# An antibody Fv against a putative secreted protein from Flavobacteriaceae

The target is a putative secreted protein (Por secretion system target) from Flavobacteriaceae, or possibly one domain of it: MKHIYFFLIFTAVFCLSVQNGFAQDNPSINYPKQNIEGLSVFPNPVGNNASTVYITSSNKFAIKKVAIYNVLGKQIKSTITTRKELDISSLNSGVYILKITEGTVSETRKLVIK

The starting Fv, with VH and VL each numbered sequentially, is: VH: QVQLQESGPGLVKPSETLSLTCTVSGFSISRYNWHWVRQAPGKGLEWLGVIYYSGRTDYNTPFTSRLTISVDTSKNQFSLKLSSVTAADTAVYYCAREINNYLDHWGQGTLVTVSS VL: EIVLTQSPDFQSVTPKEKVTITCRASQSVAPFLHWYQQKPDQSPKLLIKHASTLHSGIPSRFSGSGSGTDFTLTINSLEAEDAATYYCQQDYSGPETFGQGTKLEIK

Folding the sequences together gives this model.
């Protein structure tokens, strides 16, 4: 994560950068996204004999990190992909929480496997 | 709340370039995927192509040599250019927004007639 | 290219009846199959997304079902304003395609 300096470049840039001198705000700087636009997980609920659910968003070519948690908060599985298919064949019936990350933005979705 | 409006000439001569613009209001054009679909009189819907969030485009196979879809973020608009038109290109042209694998908002459509 | 074939092409129907329209894909597209309604001289309007999810603001008399290659749009208790042409559409893989349409008329 080295981030800082340069970009600070930017990212921060965003935040600051174009903001030269590093310590100042510039009204023309774009604000970071706060959500994953168009994020959807389907089918949901999904049948217990299904092997796949689909995760899609408006940014179709983005790399997504998908972490699957049980209701107790334990991470069951994690994957990094650009594909829309999520393999659920190893999951039992139950309720799961998906944490989906694109870049620096994360959202969660409840997944119900019948 | 999101509105799409097609604009451009209603009459185009054969062999010329059909040029249309879709003006988007109610949301930023740089956040979704944007499609062109047409419908010849009395016929079904025909998908022409899409410009993605990333700037990438995909075109339907018959149009790959003639179709260009582009975006102008400063005007919140995206455009279609179809070169070397014939009477077969006479149709109502729709622009549409893709949010998640489906076209949830459509423009009202504009008829373009290709005639000598 | 994935071909979508709708059936029937045309149906004359009586109000209050149940109407069923089918869409068959030349290869599996589930669940990336969507349904649109187009009234005369109007633009298409999304009804059903992802095979079975009703779009916001669409009356509950509309429903979708199906998987793999075979999909159905159902209108329970047809209303007069449902006279329109209905299209299925897939976006599972490019190029995106539409069915040829099913026109419903009121008797």
């Amino acid at each position: 994560m080295k981030h800082i300096y340069f970009f600070l470049i930017f990212t921060a840039v965003f935040c600051l950068s174009v903001q030269n001198g590093f310590a100042q705000d510039n009204p023309s700087i774009n604000y970071p996204k706060q959500n994953i636009e168009g994020l959807s997980v389907f089918p949901n609920p999904v049948g217990n004999n299904a092997s796949t659910v689909y995760i899609t968003s408006s940014n179709k070519f983005a790399i997504k990190k998908v972490a699957i948690y049980n209701v107790l908060g334990k991470q069951i599985k994690s994957t990094i992909t650009t594909r829309k298919e999520l393999d659920i064949s190893s999951l039992n019936s139950g309720v799961y929480i998906l944490k989906i990350t694109e870049g620096t933005v994360s959202e969660t979705r409840k997944l119900v496997i019948k | 709340q999101v509105q799409l409006q097609e604009s451009g000439p209603g009459l185009v001569k054969p062999s010329e370039t059909l040029s249309l613009t879709c003006t988007v209001s109610g949301f930023s054009i740089s956040r979704y995927n944007w499609h062109w679909v047409r419908q010849a009189p009395g016929k079904g819907l025909e998908w022409l192509g899409v410009i993605y969030y990333s700037g990438r485009t995909d075109y339907n196979t018959p149009f790959t040599s003639r179709l260009t879809i582009s975006v102008d973020t400063s005007k919140n608009q995206f455009s279609l250019k179809l070169s070397s038109v014939t009477a077969a290109d006479t149709a109502v042209y729709y622009c549409a927004r893709e949010i998640n694998n489906y076209l949830d908002h459509w423009g009202q459509g504009t008829l373009v007639t290709v005639s000598s | 290219e994935i071909v979508l074939t709708q059936s029937p092409d045309f149906q004359s129907v009586t109000p209050k009846e149940k109407v069923t329209i089918t869409c068959r894909a030349s290869q599996s597209v589930a669940p990336f199959l969507h349904w649109y309604q187009q009234k005369p001289d109007q633009s298409p309007k999304l009804l059903i997304k992802h095979a079975s999810t009703l779009h916001s603001g669409i009356p509950s008399r509309f429903s979708g079902s199906g998987s793999g290659t075979d999909f159905t749009l159902t209108i329970n208790s047809l209303e007069a304003e449902d006279a329109a042409t209905y299209y299925c559409q897939q976006d599972y893989s490019g190029p995106e395609t539409f069915g040829q349409g099913t026109k419903l008329e009121i008797k």

All structures and binding outcomes described here are computed, and none has been measured.

## Round 1: VL F32Y

VL F32Y, in CDR-L1, is predicted to weaken binding greatly relative to the starting design, which remains the reference. The phenylalanine lies against target F42, Y54, T56 and K84. Tyrosine adds only a hydroxyl, which may be hard to fit or to bury among these neighbors. The mutant cannot be placed reliably on the target, so that explanation is tentative.

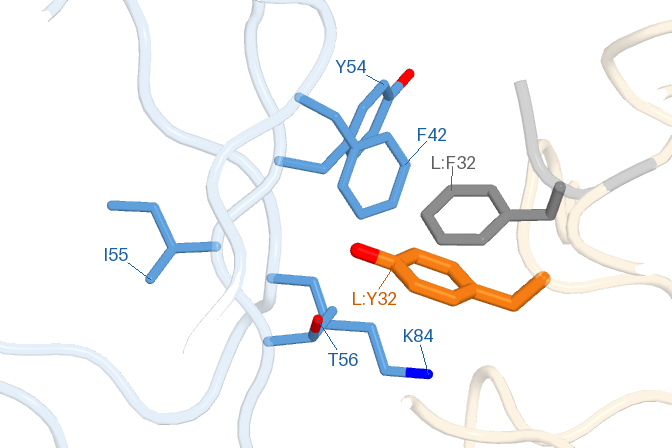
VL F32Y, with the old side chain in gray, the new one in orange, and target F42, Y54, I55, T56 and K84 in blue. Each close-up shows one of several predicted models, with close polar atoms joined by dashes; a bond that most other predictions lack is treated as absent in the text.

## Round 2: VH N101S

In CDR-H3, VH N101S is computed to be favorable, and the mutant becomes the reference. Asparagine rests against target T56 and hydrogen-bonds to it, whereas serine only grazes target K60. The Fv shifts, however, and neighboring VH N100 gains packing against target G38 and S57, along with a hydrogen bond from its backbone to K60. The smaller side chain probably helps by letting the rest of the loop settle.

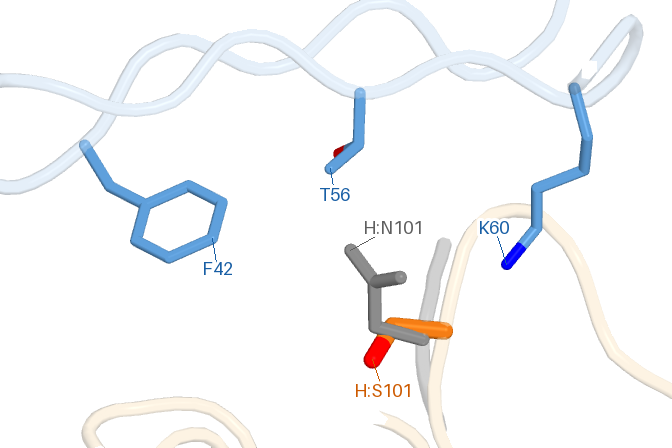
VH N101S with target F42, T56 and K60.

## Round 3: VL H50I

The CDR-L2 mutation VL H50I is predicted to weaken binding and is not kept. Histidine packs against target F42, which isoleucine scarcely reaches. Elsewhere, VH Y32 loses target E37 and VH Y52 loses target F61, although new contacts form with target N59 and K60. A flat ring seems a better partner for F42 than a branched aliphatic group.

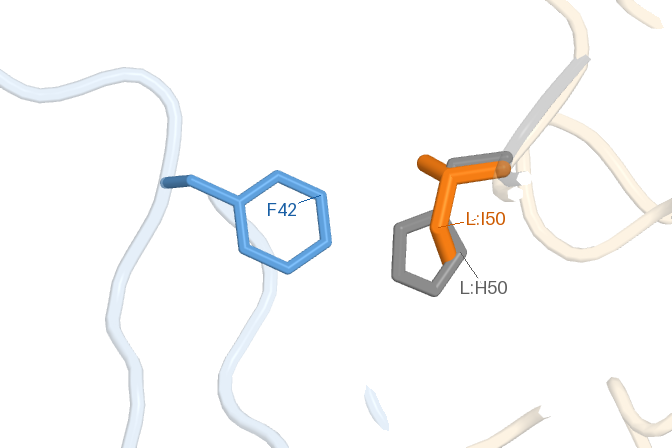
VL H50I with target F42, the old binder superimposed on the new pose.

## Round 4: VH R56G

VH R56G, in CDR-H2, is computed to be unfavorable, so the reference stands. Arginine lies against target F61, while glycine makes no lasting contact. The Fv moves, gaining a hydrogen bond from VH S54 to target N59 and packing around target K60, but VH Y32 and Y52 again lose target E37 and F61, respectively. Arginine's long chain and flat, charged tip suit an aromatic partner, and their removal plausibly unsettles this edge of the interface.

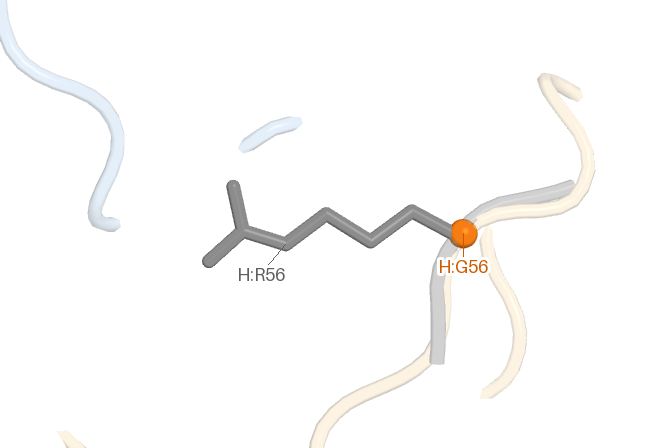
VH R56G, the old binder superimposed on the new pose, with no target residue near enough to draw.

## Round 5: VH R31S

The CDR-H1 mutation VH R31S is predicted to weaken binding sharply and is discarded. In the reference, arginine packs against target E37 and forms a salt bridge with it. Serine has neither the reach nor the charge to do the same, which may account for the loss. Its actual contacts are unknown because the mutant yields no dependable model of the complex.

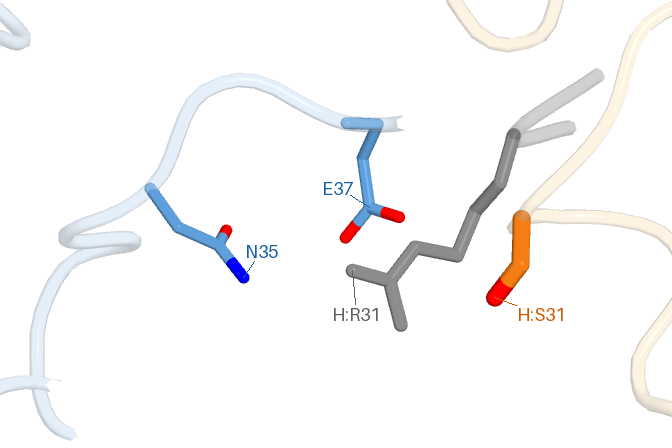
VH R31S with target N35 and E37.

## Round 6: VH N100W

VH N100W, in CDR-H3, is computed to be unfavorable, and asparagine stays. That residue hydrogen-bonds to target T56 and the backbone of G38, packs against G38, T56 and S57, and bonds to K60 through its own backbone. Tryptophan offers only packing, against target G38 and S58. The Fv shifts and picks up contacts with target N59, K60 and E85, while VH Y32 and Y52 give up target E37 and F61. A bulky ring appears to be a poor replacement for a compact amide that both donates and accepts hydrogen bonds.

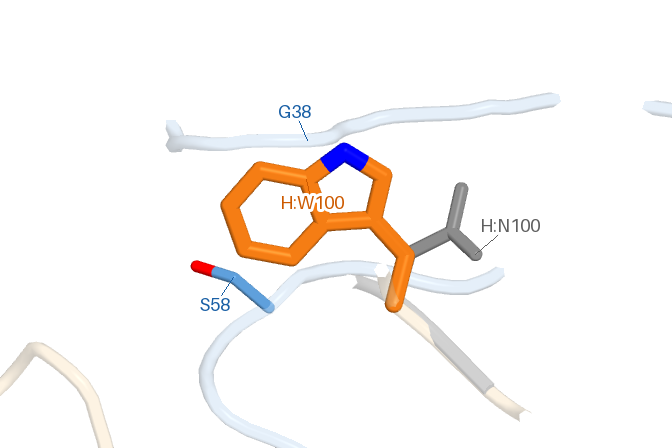
VH N100W with target G38 and S58, the old binder superimposed on the new pose.

## Round 7: VH Y52F

In CDR-H2, VH Y52F is predicted to weaken binding and is dropped. Both rings pack against target K60 and F61. Farther away, VH N100 loses its backbone hydrogen bond to K60 and VL Y92 its packing against target K84, but VH E98 and VL D91 gain contacts with those same two lysines. These exchanges do not clearly explain why the hydroxyl is preferred.

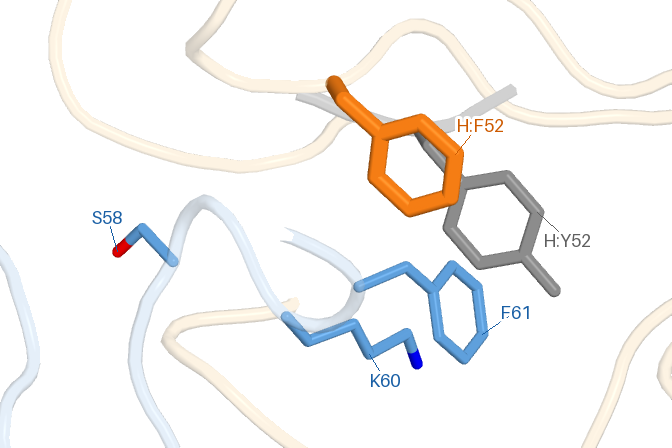
VH Y52F with target S58, K60 and F61.

## Round 8: VH Y53L

VH Y53L, also in CDR-H2, is predicted to strengthen binding and joins VH N101S in the reference. Leucine sits against target S58 and N59 just as tyrosine does. The smaller side chain may fit this loop more comfortably, though the unchanged contacts leave the cause open.

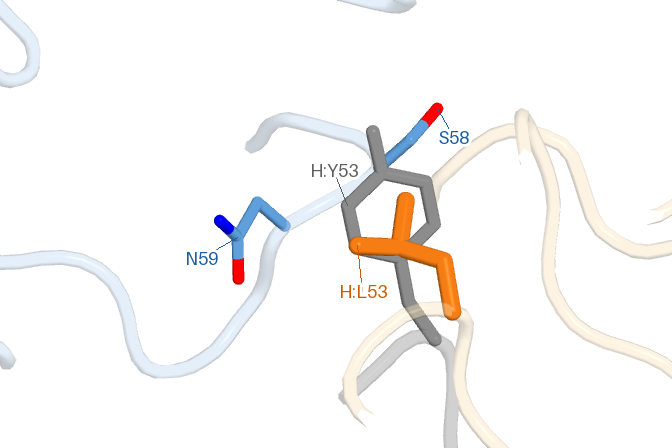
VH Y53L with target S58 and N59.

## Round 9: VL P31H

The CDR-L1 mutation VL P31H is computed to be favorable and is carried into the reference. Proline contacts target F42 and Y54. Histidine keeps F42 and reaches target P43, while neighboring VL A30 takes over the contact with Y54. The loop thus covers more of this largely nonpolar patch. The gain may come from the imidazole ring, from releasing proline's backbone constraint, or from both.

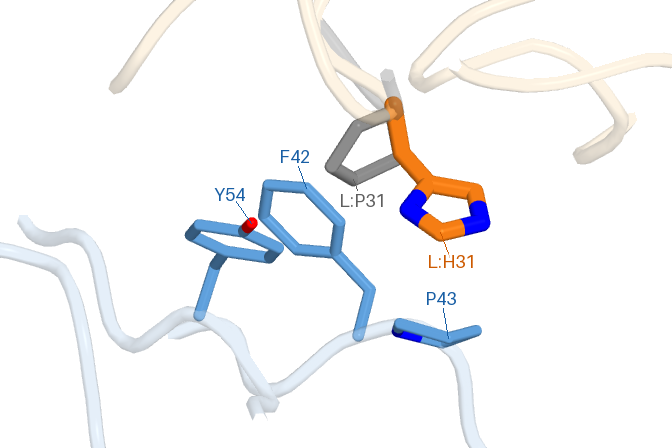
VL P31H with target F42, P43 and Y54, the old binder superimposed on the new pose.

## Round 10: VL H50L

VL H50L, in CDR-L2, is computed to be strongly unfavorable and is rejected. Histidine's contact with target F42 disappears, and leucine finds no stable partner. The Fv repositions, forming new polar contacts that include a salt bridge from VL E96 to target K60, but VH Y32 and Y52 lose target E37 and F61. With isoleucine also disfavored, hydrophobicity alone seems insufficient here, and histidine's shape or polarity probably matters.

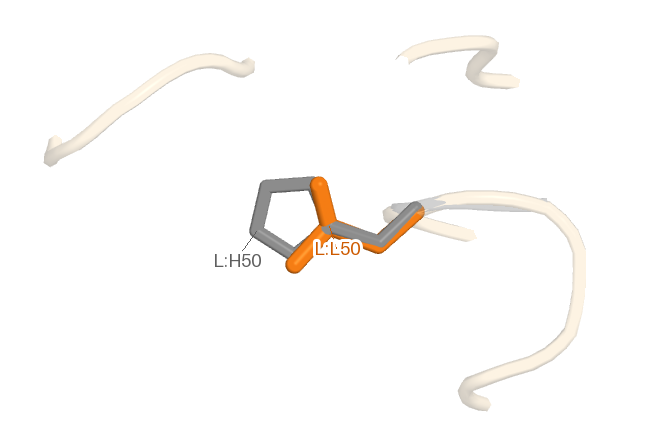
VL H50L, the old binder superimposed on the new pose, with no target residue within drawing range.

## Round 11: VH R56G

Repeated on the updated reference, VH R56G is predicted to weaken binding greatly, so arginine is retained. Glycine again forfeits the packing against target F61, and this time VH N100 loses its backbone hydrogen bond to target K60. A penalty in both backgrounds supports a role for the arginine contact, although glycine's flexibility could also contribute.

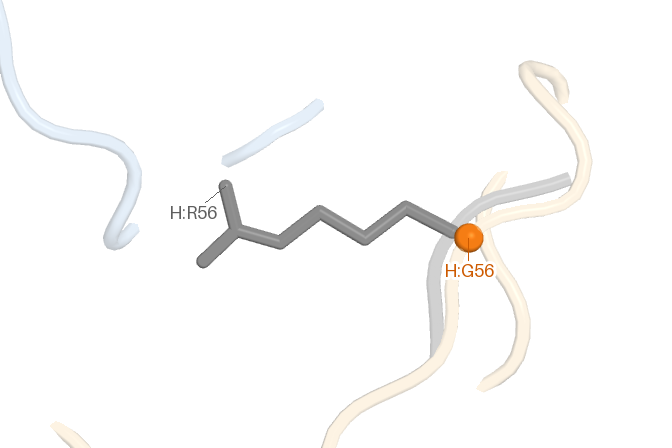
VH R56G, the old binder overlaid on the new pose, with no target residue close enough to show.

## Round 12: VH R31Y

VH R31Y, in CDR-H1, is computed to be roughly neutral and is not adopted. In the current reference, arginine has no salt bridge and only brushes target E37 and S58, as does tyrosine. Set beside the serine result, this could mean that size matters more than charge. It could also mean that the position matters less in this background than in the earlier one.

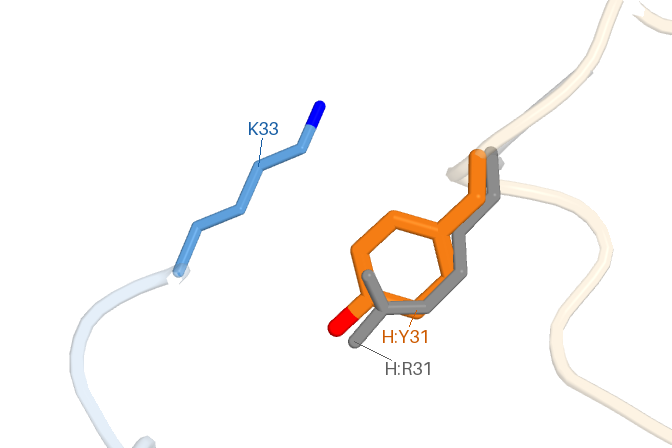
VH R31Y with target K33.

## Round 13: VL S93E

Predicted binding is essentially unchanged by VL S93E in CDR-L3, and the reference keeps serine. Neither residue makes sustained contact with the target, so the added negative charge presumably has little to attract or repel.

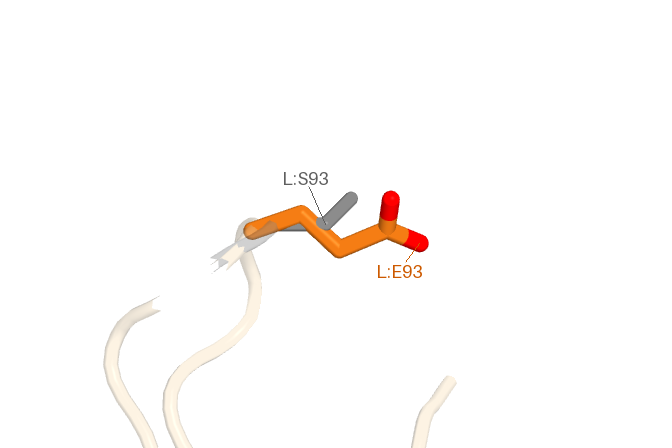
VL S93E, with no target residue near enough to draw.

## Round 14: VH T57Q

The CDR-H2 mutation VH T57Q is computed to make little difference and is left out. Neither threonine nor glutamine engages the target consistently. VH N100 loses its backbone hydrogen bond to target K60 without evident cost, suggesting that this bond alone does not explain the penalties in rounds 7 and 11.

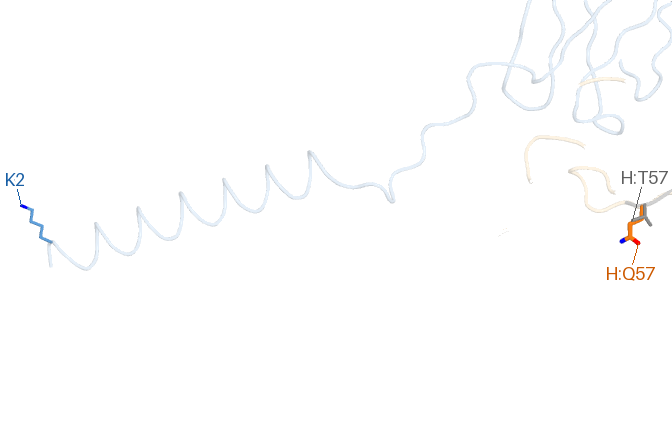
VH T57Q with target K2.

## Round 15: VL F32Y

VL F32Y, now next to VL H31, is again predicted to weaken binding severely, and the reference is unchanged. This time tyrosine is modelled against the same target residues as phenylalanine: F42, Y54, T56 and K84. The contacts therefore do not explain the loss, but a cost for burying the hydroxyl would fit both attempts.

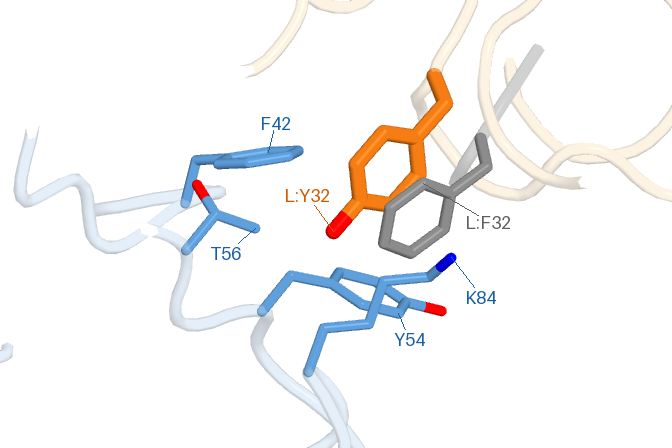
VL F32Y with target F42, Y54, T56 and K84.

## The resulting design

The best design is the reference established in round 9, carrying VH N101S, VH Y53L and VL P31H. It is predicted to bind far more strongly than the starting Fv, and its interface is modelled with moderate confidence.

Its sequence is: VH: QVQLQESGPGLVKPSETLSLTCTVSGFSISRYNWHWVRQAPGKGLEWLGVIYLSGRTDYNTPFTSRLTISVDTSKNQFSLKLSSVTAADTAVYYCAREINSYLDHWGQGTLVTVSS VL: EIVLTQSPDFQSVTPKEKVTITCRASQSVAHFLHWYQQKPDQSPKLLIKHASTLHSGIPSRFSGSGSGTDFTLTINSLEAEDAATYYCQQDYSGPETFGQGTKLEIK

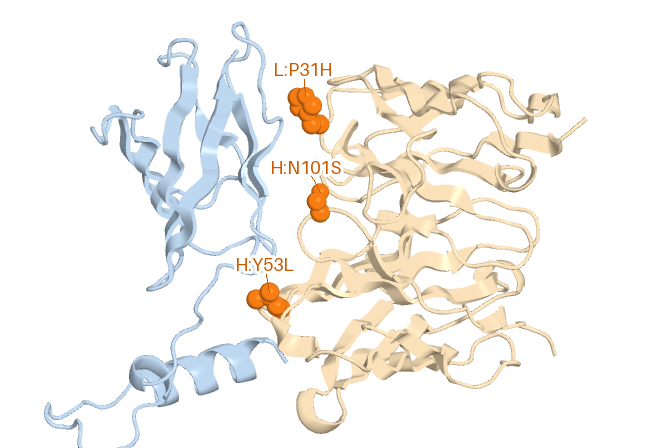
The whole final complex, with the target in pale blue, the binder in pale orange, and the side chains changed by VH N101S, VH Y53L and VL P31H as orange spheres.

## What this target wants from a binder

Around target F42, P43 and Y54, the predictions favor flat rings: histidine at VL 31 and VL 50, and phenylalanine at VL 32. Around target G38, T56 and S57, they favor a compact, polar CDR-H3, with asparagine at VH 100 supplying hydrogen bonds and a small serine beside it at VH 101.

Along the target loop from S58 to F61, the preferred residues are tyrosine at VH 52, leucine at VH 53 and arginine at VH 56. The model also pairs VH E98 with target K60 in a salt bridge, and places hydrogen bonds from VH Y32 to target E37, VH N33 and I99 to target S58, and VL Y92 to target K84, though no mutation tests these positions.

The predictions argue against tyrosine at VL 32, branched aliphatic residues at VL 50, tryptophan at VH 100, phenylalanine at VH 52, glycine at VH 56 and, at least where arginine bridges to target E37, serine at VH 31. The mutations tried at VL 93 and VH 57, which do not engage the target, bring no computed benefit.